Q: How does a small protein grip a surface where oily side chains lie among charged ones? That is the problem at this site on the bacterial SMC-Scp complex subunit ScpB.

The target is: MERAQLKSVLEAMIFTSEFPLSVDQAREVLGPVTQAEIVQAIEELREECGAQGRGLRIEEVAGGYRFTTKPEHFQWLKRLIRTRHERRFSLPALETLAIIAYRQPITKGEIESIRGVSSDGVLETLLERGLVKIRGRKEGLGRPILYGTTQEFLEYFGLKSLEDLPKWRKDETAETPLTDEQRQPIQTPQTAD

The starting minibinder is: MKVDGKIKLDDEELEFEGVEVDEEQLEKIKKDPWLFLAIVLMNAEEEAEYEELKRGKRKKKKR

Backbone model:
């Protein structure tokens, strides 16, 4: 197989692969091509893709090769993500979700007290999408439903656990998790810029 | 632009550094600490989607 053809085929294979393309997988497809020839062709592709004026690079990860965008384009891709209507929550929904995430377990009445408005529609949406769940009922009058976040919430926001929420300085405090008896009015954030 | 901030939730104080905020959002977050946290979550969602998008693959639909 000619060098230029080998590089072209490898480029296509890397582009279409759902998982990083391994040299072994490439050899199964290409047949009489050696491991050294494949590695050399891929390294040439990496140099060519890494050149100025190109938007993509080839990264080696998990024992294989994969296309990825260059890091310097992060802000442009972030803008692209923001144009996707199917993936955006409204700010009221995100506000309610933040309240639940940081104050869970929490009742609807407590959520509405913090927000100052009804939360029926937003809460229903969060439940339907699986980001919020019922965690039981609060003891006392009326025994209102307690809400909390789900495993899907963690996956949706790319968090390993609730401790990965944008941080509070826990190592500087000896305070317990929030409870109904410890609720206080929320204060306006201070900005440094 | 990036913003640093502190939010008091009951007896706890949460500190944030380098939170990305649009200019139109900046004036609103000064009046609403929960809006600030909503923006933090929105940024986390975008980061998670970016990690998949930069590989050129659309996420498969959830089942």
């Amino acid at each position: 197989m000619e060098r230029a053809q080998l590089k072209s085929v490898l480029e296509a294979m890397i582009f279409t692969s759902e998982f990083p393309l391994s040299v072994d997988q490439a050899r199964e497809v290409l047949g009489p091509v050696t491991q050294a020839e494949i590695v050399q062709a891929i390294e040439e592709l990496r140099e060519e893709c890494g050149a100025q004026g190109r938007g993509l690079r080839i990264e080696e990860v998990a024992g294989g090769y994969r296309f990825t965008t260059k890091p310097e384009h992060f802000q442009w891709l972030k803008r692209l993500i923001r144009t996707r209507h199917e993936r955006r929550f409204s700010l009221p929904a995100l506000e309610t979700l933040a309240i639940i995430a940081y104050r869970q377990p929490i009742t609807k009445g407590e959520i509405e007290s913090i927000r100052g408005v009804s939360s029926d529609g937003v809460l229903e949406t969060l439940l339907e999408r699986g980001l919020v769940k019922i965690r039981g009922r609060k003891e006392g009058l009326g025994r209102p439903i307690l809400y909390g976040t789900t495993q899907e919430f963690l996956e949706y926001f790319g968090l390993k656990s609730l401790e990965d929420l944008p941080k509070w300085r826990k190592d500087e405090t000896a305070e317990t998790p929030l409870t109904d008896e410890q609720r206080q009015p929320i204060q306006t954030p201070q900005t440094a810029d | 632009m990036k913003v640093d901030g502190k939010i008091k939730l009951d007896d706890e104080e949460l500190e944030f550094e380098g939170v990305e905020v649009d200019e139109e959002q900046l004036e609103k977050i000064k009046k609403d600490p929960w809006l600030f946290l909503a923006i933090v979550l929105m940024n986390a969602e975008e980061e998670a989607e970016y990690e998949e998008l930069k590989r050129g693959k659309r996420k498969k639909k959830k089942r």

A: It has to cover the oily groups while leaving charges with a partner or access to water. Every structure and outcome here is computed, not measured in an assay.

Q: Trial 1 changes the binder's Asp10 to Tyr, Asp11 to Lys, Ala44 to Tyr and Glu49 to Asp. What happens?

A: It is predicted to bind worse, so the starting design remains the current lead. Tyr44 adds contacts with target Leu159 and Asp164, but Tyr10 gives up a salt bridge to target Arg103. That loss may matter, though no mutation is isolated.

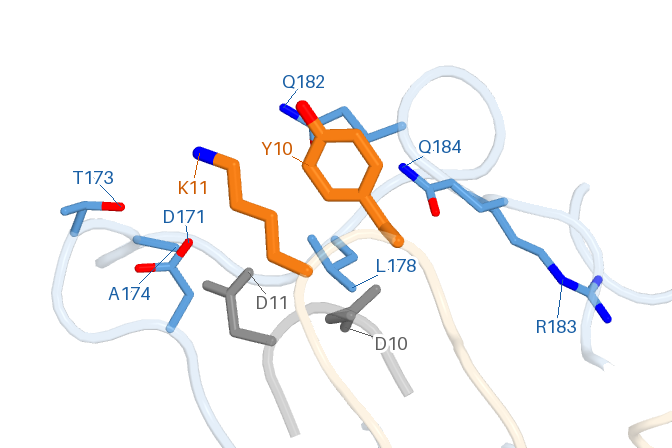
Asp10 to Tyr and Asp11 to Lys near target Leu178 and Gln182, with old side chains gray, new ones orange and target residues blue. In every panel, a dashed line is a polar contact in that particular model; the text counts only contacts that most of the models share.

Q: What about Asp10 to Asn alone, in trial 2?

A: This is predicted to be deleterious. Asn10 still touches target Arg103 but cannot form the salt bridge, suggesting that the charge matters. The binder also shifts, and its Glu20 loses target Lys78.

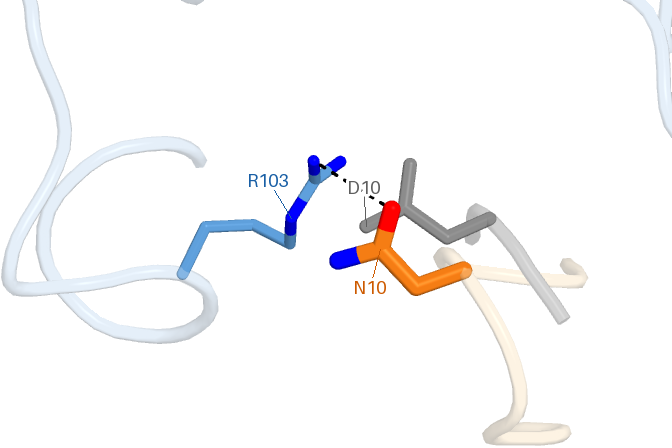
Asp10 to Asn beside target Arg103, with the old binder overlaid on the new pose.

Q: Trial 3 changes Met42 to Gln. How does it fare?

A: It is expected to be a stronger binder and becomes the current lead. On the binder's second helix, Met42 meets target Leu94, whereas Gln42 reaches Leu91 too. As the binder repositions, its Glu45 gains a hydrogen bond to the backbone of target Phe89. Glutamine may suit an oily patch's edge, where its carbons can pack while its amide stays hydrated.

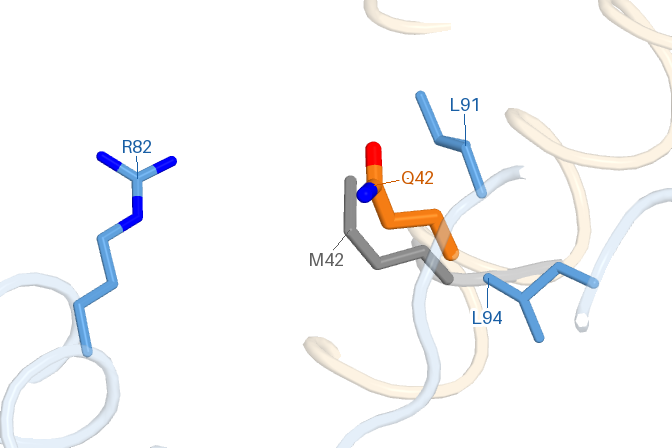
Met42 to Gln with target Arg82, Leu91 and Leu94.

Q: And trial 4, with Trp34 to Asn, Leu37 to Phe, Glu46 to Ala and Leu53 to Glu?

A: It is predicted to bind far worse, and the binder cannot be placed reliably. In the current lead, Trp34 nestles against target Ala98, Ile99, Tyr102 and Ile114, and Leu53 against target Leu77, Leu80 and Ile81. Polar replacements plausibly spoil both patches, while Ala46 cannot keep salt bridges to target Lys78 and Arg82.

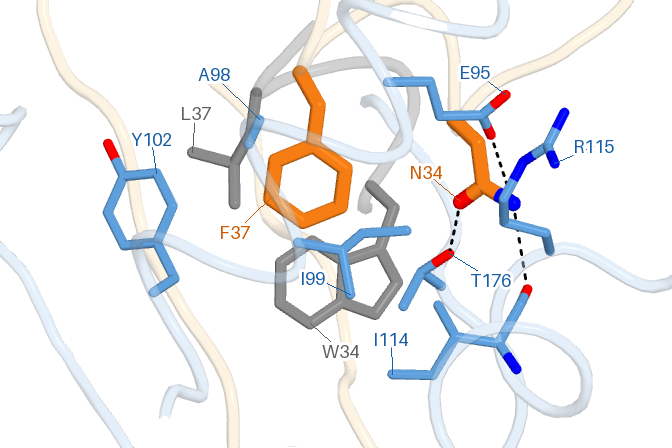
Trp34 to Asn and Leu37 to Phe near target Ile99, Tyr102 and Ile114.

Q: Trial 5 combines Glu13 to Met, Lys30 to Leu, Leu35 to Lys and Glu45 to Asp. What follows?

A: A much weaker binder is expected, despite a salt bridge from Lys35 to target Glu95. Asp45 keeps target Tyr156 but loses Phe157 and the Phe89 backbone, perhaps because it is shorter. Position 13 also loses its backbone hydrogen bond to target Arg169.

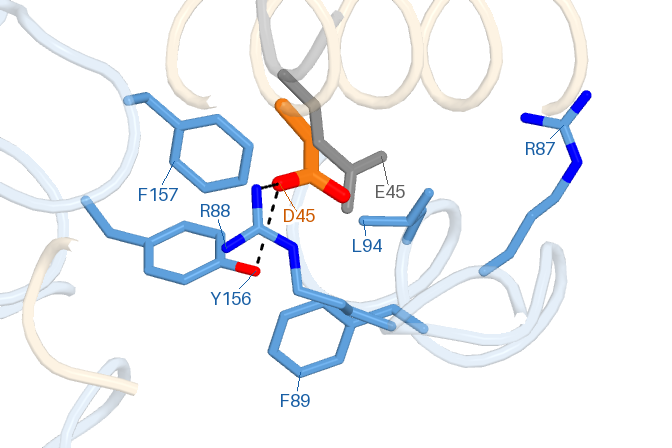
Glu45 to Asp among target Arg88, Phe89, Tyr156 and Phe157.

Q: What of trial 6: Lys2 to Met, Val3 to Ser, Glu13 to Asp and Lys30 to Leu?

A: The set is predicted to be deleterious. Of these positions, only 13 has a firm contact in the current lead, the backbone bond to target Arg169, and it disappears. Aspartate's poor fit to strands could contribute.

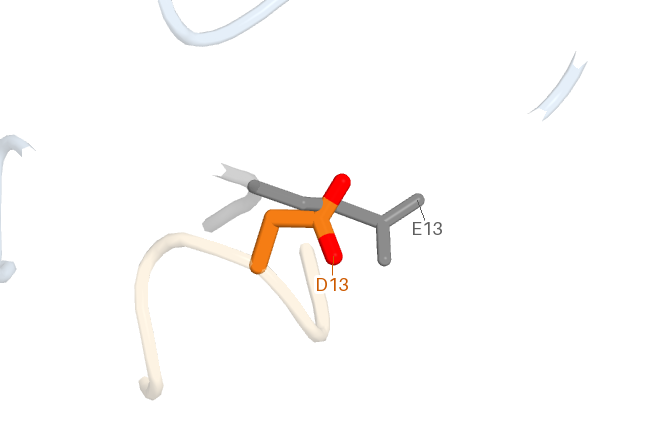
Glu13 to Asp, with the old binder overlaid on the new pose and no target residue close enough to draw.

Q: Trial 7 brings Leu26 to Gly, Glu46 to Trp, Lys54 to Arg and Arg55 to Leu. The result?

A: It is predicted to bind worse. Trp46 trades salt bridges with target Lys78 and Arg82 for packing, possibly a poor exchange. Leu55 removes a positive charge beside target Arg66, but Arg54 puts another there.

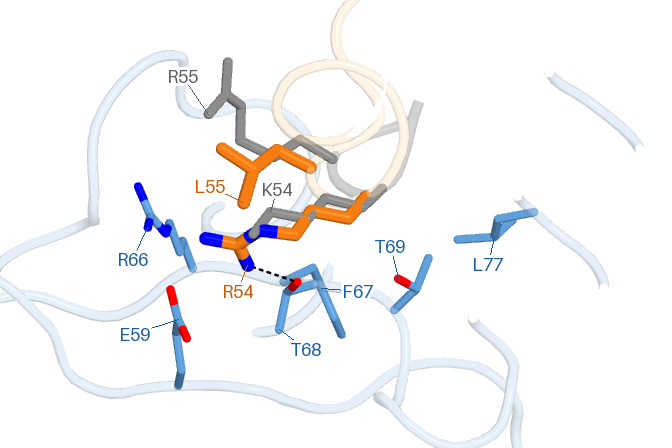
Lys54 to Arg and Arg55 to Leu near target Arg66, Thr68 and Thr69.

Q: What does Ala44 to Leu do in trial 8?

A: It is predicted to be neutral and is not kept. Either side chain rests against target Phe157, and contacts gained and lost elsewhere may cancel.

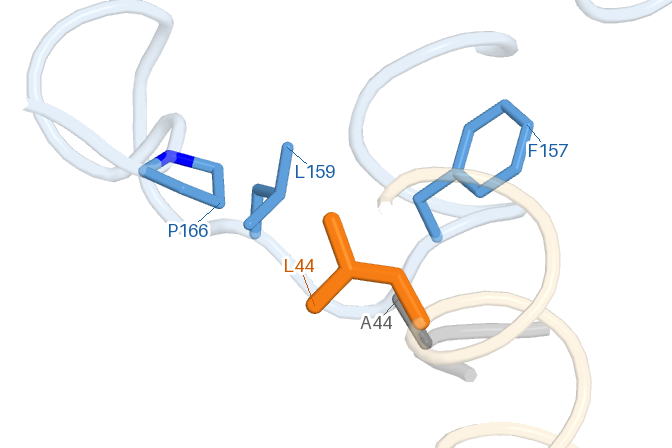
Ala44 to Leu with target Phe157, Leu159 and Pro166.

Q: And Lys6 to Gln, Glu15 to Leu, Asp32 to His and Gln42 to Phe, in trial 9?

A: This is expected to be a far weaker binder. Leu15 cannot keep the salt bridge to target Arg169, and Phe42 might crowd target Leu91 and Leu94. With no dependable model of the complex, the cause stays uncertain.

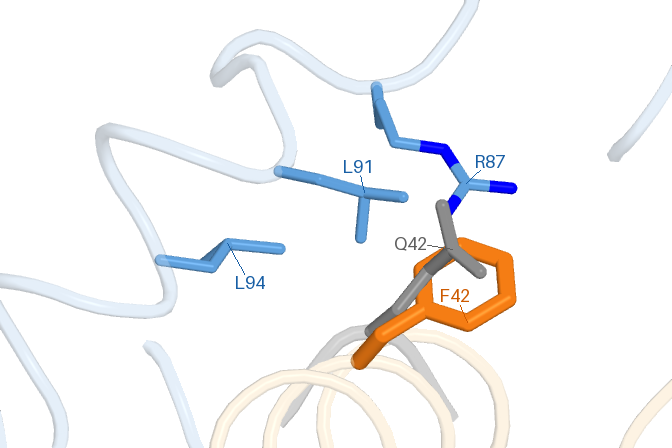
Gln42 to Phe near target Arg87, Leu91 and Leu94.

Q: Trial 10 has Asp4 to Ser, Ile7 to Leu, Glu13 to Val and Ala44 to Leu. How does it compare?

A: It is predicted to bind better, and all four mutations enter the current lead. Val13 keeps the backbone bond to target Arg169 and adds contact with target Asp171, which now pairs with binder Lys8. Valine favors strands and may steady this stretch. Leu44 alone is neutral, so the gain probably involves the other mutations.

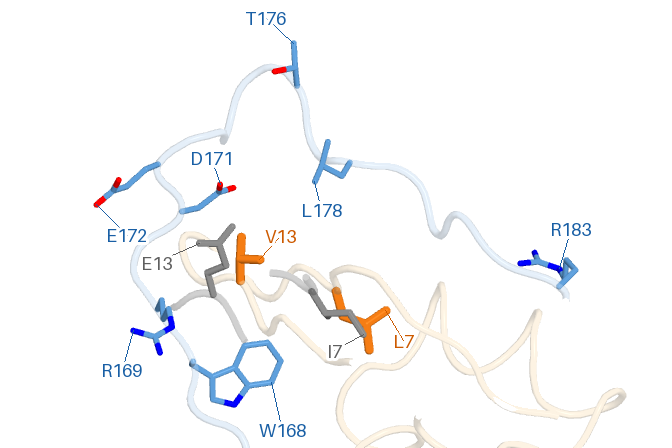
Glu13 to Val and Ile7 to Leu near target Trp168, Arg169 and Asp171.

Q: What comes of trial 11, with Lys6 to Gln, Glu12 to Arg, Ala38 to Asp and Lys61 to Asp?

A: It is predicted to be strongly deleterious, leaving no trustworthy binding arrangement. Ala38 sits against target Leu94 and Glu95, where aspartate would probably face both burial and repulsion. Arg12 also reverses a charge paired with target Arg103.

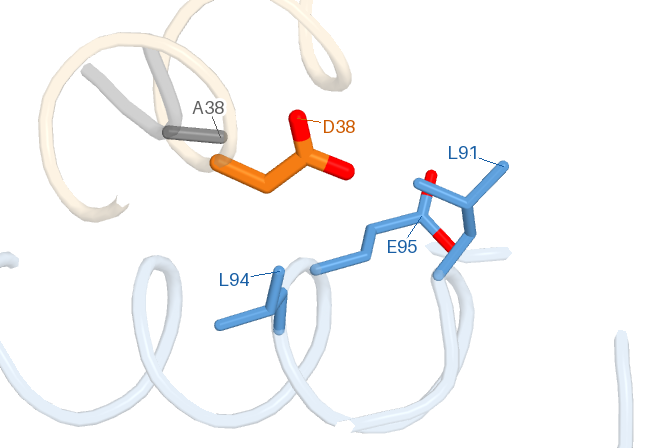
Ala38 to Asp beside target Leu91, Leu94 and Glu95.

Q: Trial 12 changes Leu37 to Asn, Tyr50 to Thr, Leu53 to Ile and Lys54 to Asn. What is the effect?

A: A weaker binder is expected. Thr50 loses the tyrosine's contacts with target Phe74 and Leu77, likely for lack of reach, although Ile53 now touches that phenylalanine. Asn54 preserves the backbone bond to target Thr69, and Asn37 adds a hydrogen bond to target Trp168.

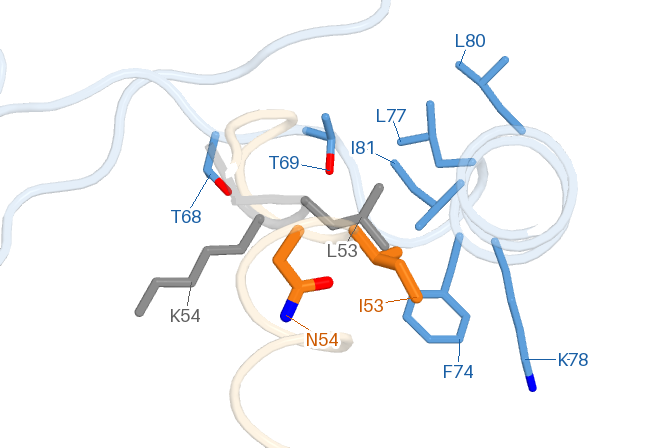
Leu53 to Ile and Lys54 to Asn near target Thr69, Phe74 and Ile81.

Q: How about trial 13: Lys2 to Leu, Val3 to Leu, Lys6 to Phe and Glu20 to Gln?

A: These are predicted to be neutral, so the current lead stands. Leu3 and Phe6 meet Ile186 and Arg183 in the target's tail, perhaps offsetting Glu20's lost salt bridge to target Lys78.

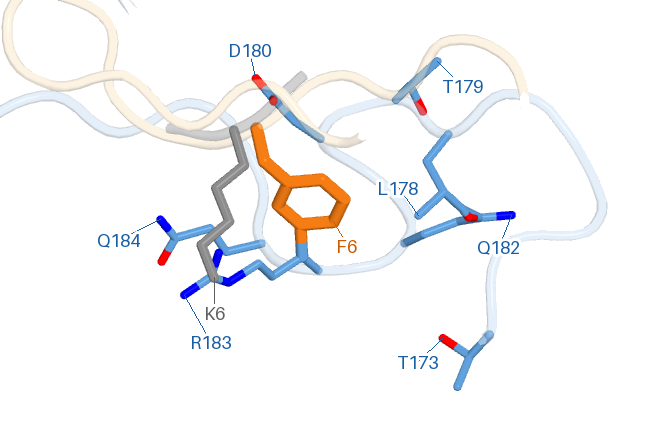
Lys6 to Phe near target Leu178, Gln182 and Arg183.

Q: And Lys28 to Glu, in trial 14?

A: It is predicted to bind about as well and is not adopted. Neither side chain, on the binder's first helix, makes lasting contact with the target, which may explain the tolerance.

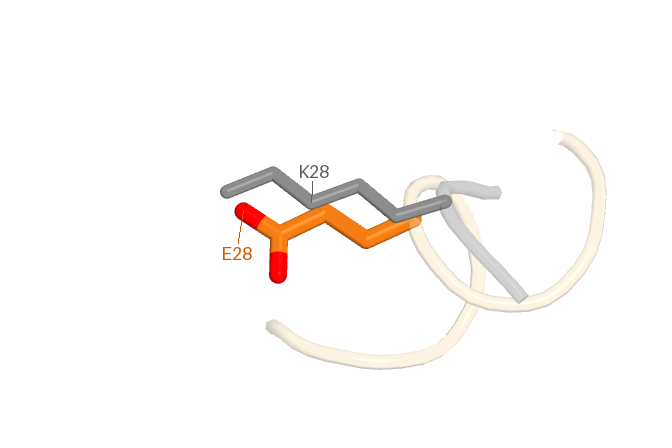
Lys28 to Glu, with no target residue near enough to show.

Q: Trial 15 makes Leu9 to Val, Val21 to Met, Leu35 to Phe and Phe36 to Leu. What happens?

A: The combination is predicted to be beneficial and becomes the current lead. Phe35 settles against target Leu91, which Leu35 only grazes, while Val9 keeps contact with target Trp168. The larger ring may help, but so could positions 21 and 36, acting within the binder's fold.

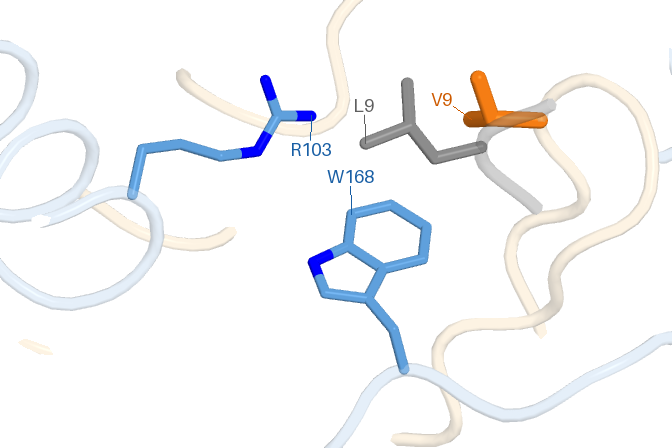
Leu9 to Val with target Arg103 and Trp168.

Q: What about Met1 to Phe, Glu12 to Arg, Val13 to Ala and Lys61 to His, in trial 16?

A: An equally good binder is expected, and nothing is carried forward. Ala13 retains the backbone bond to target Arg169, and Arg12 still lies against target Trp168. Tolerance of Arg12 here points toward Asp38 as the trouble in trial 11, although the backgrounds differ.

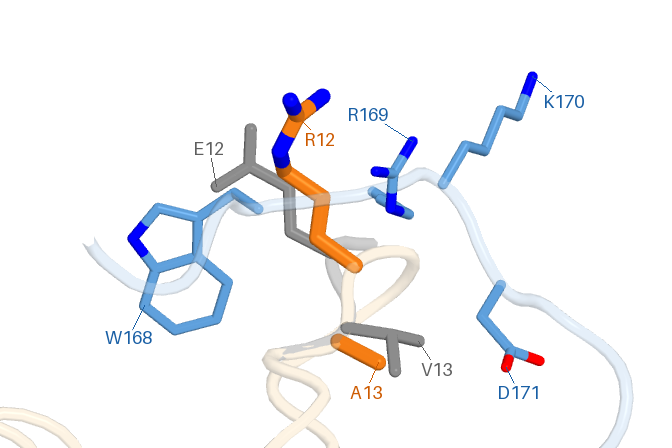
Val13 to Ala and Glu12 to Arg along target Trp168, Arg169 and Asp171.

Q: Trial 17 changes Leu14 to Ala. How does it fare?

A: It is predicted to bind worse. From the binder's second strand, Leu14 spans target Pro166, Lys167 and Trp168, whereas alanine reaches only the tryptophan. This loop seems to need more nonpolar bulk against it.

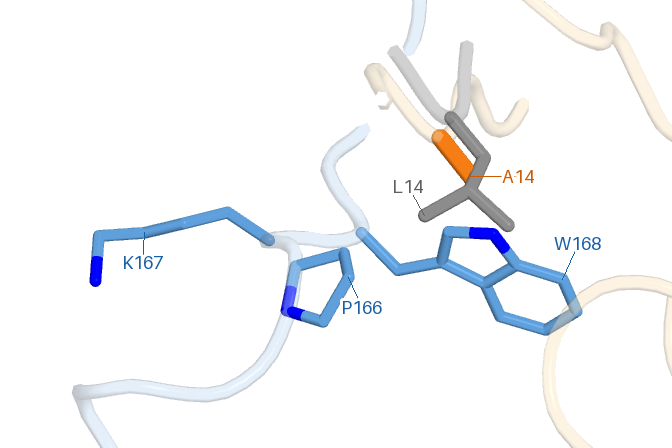
Leu14 to Ala beside target Pro166, Lys167 and Trp168.

Q: Which design is best overall?

A: The one from trial 15, predicted to bind far better than the start, with a confidently modelled interface. It carries the mutations of trials 3, 10 and 15.

Its sequence is: MKVSGKLKVDDEVLEFEGVEMDEEQLEKIKKDPWFLLAIVLQNLEEEAEYEELKRGKRKKKKR

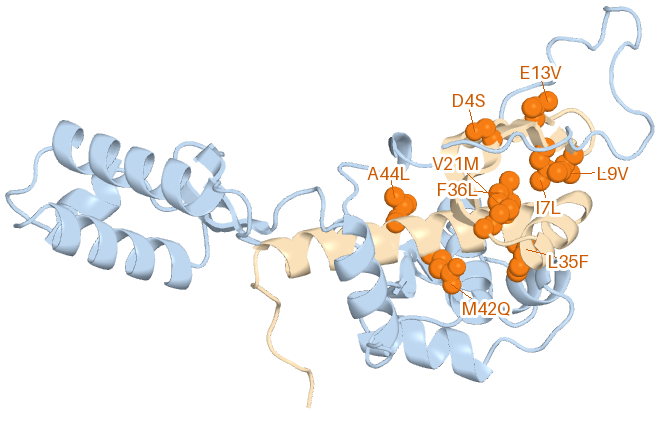
The final complex, with the target pale blue, the binder pale orange and side chains that differ from the start as orange spheres.

Q: So what does this target want from a binder?

A: The predictions favor a helix with a nonpolar face: Trp34 against target Ile99 and Tyr102, small Ala38 and larger Leu41 by target Leu94, and Tyr50 and Leu53 over target Leu77 and Ile81. Gln42 is preferred to methionine. Acids complete that helix, with Glu45 reaching target Phe89 and Tyr156, and Glu46 pairing with target Arg82.

They also favor a strand along target Pro166 to Asp171, with bulky Leu14 and a residue at 13, such as valine or alanine, that preserves backbone pairing. Nearby, Asp10 is preferred to asparagine.

They disfavor polar replacements in the oily patches, an acid at 38, and shorter side chains at 14, 45 or 50. Of these preferences, only those at 10, 14 and 42 rest on single mutations; the others are inferred from grouped changes and modelled contacts.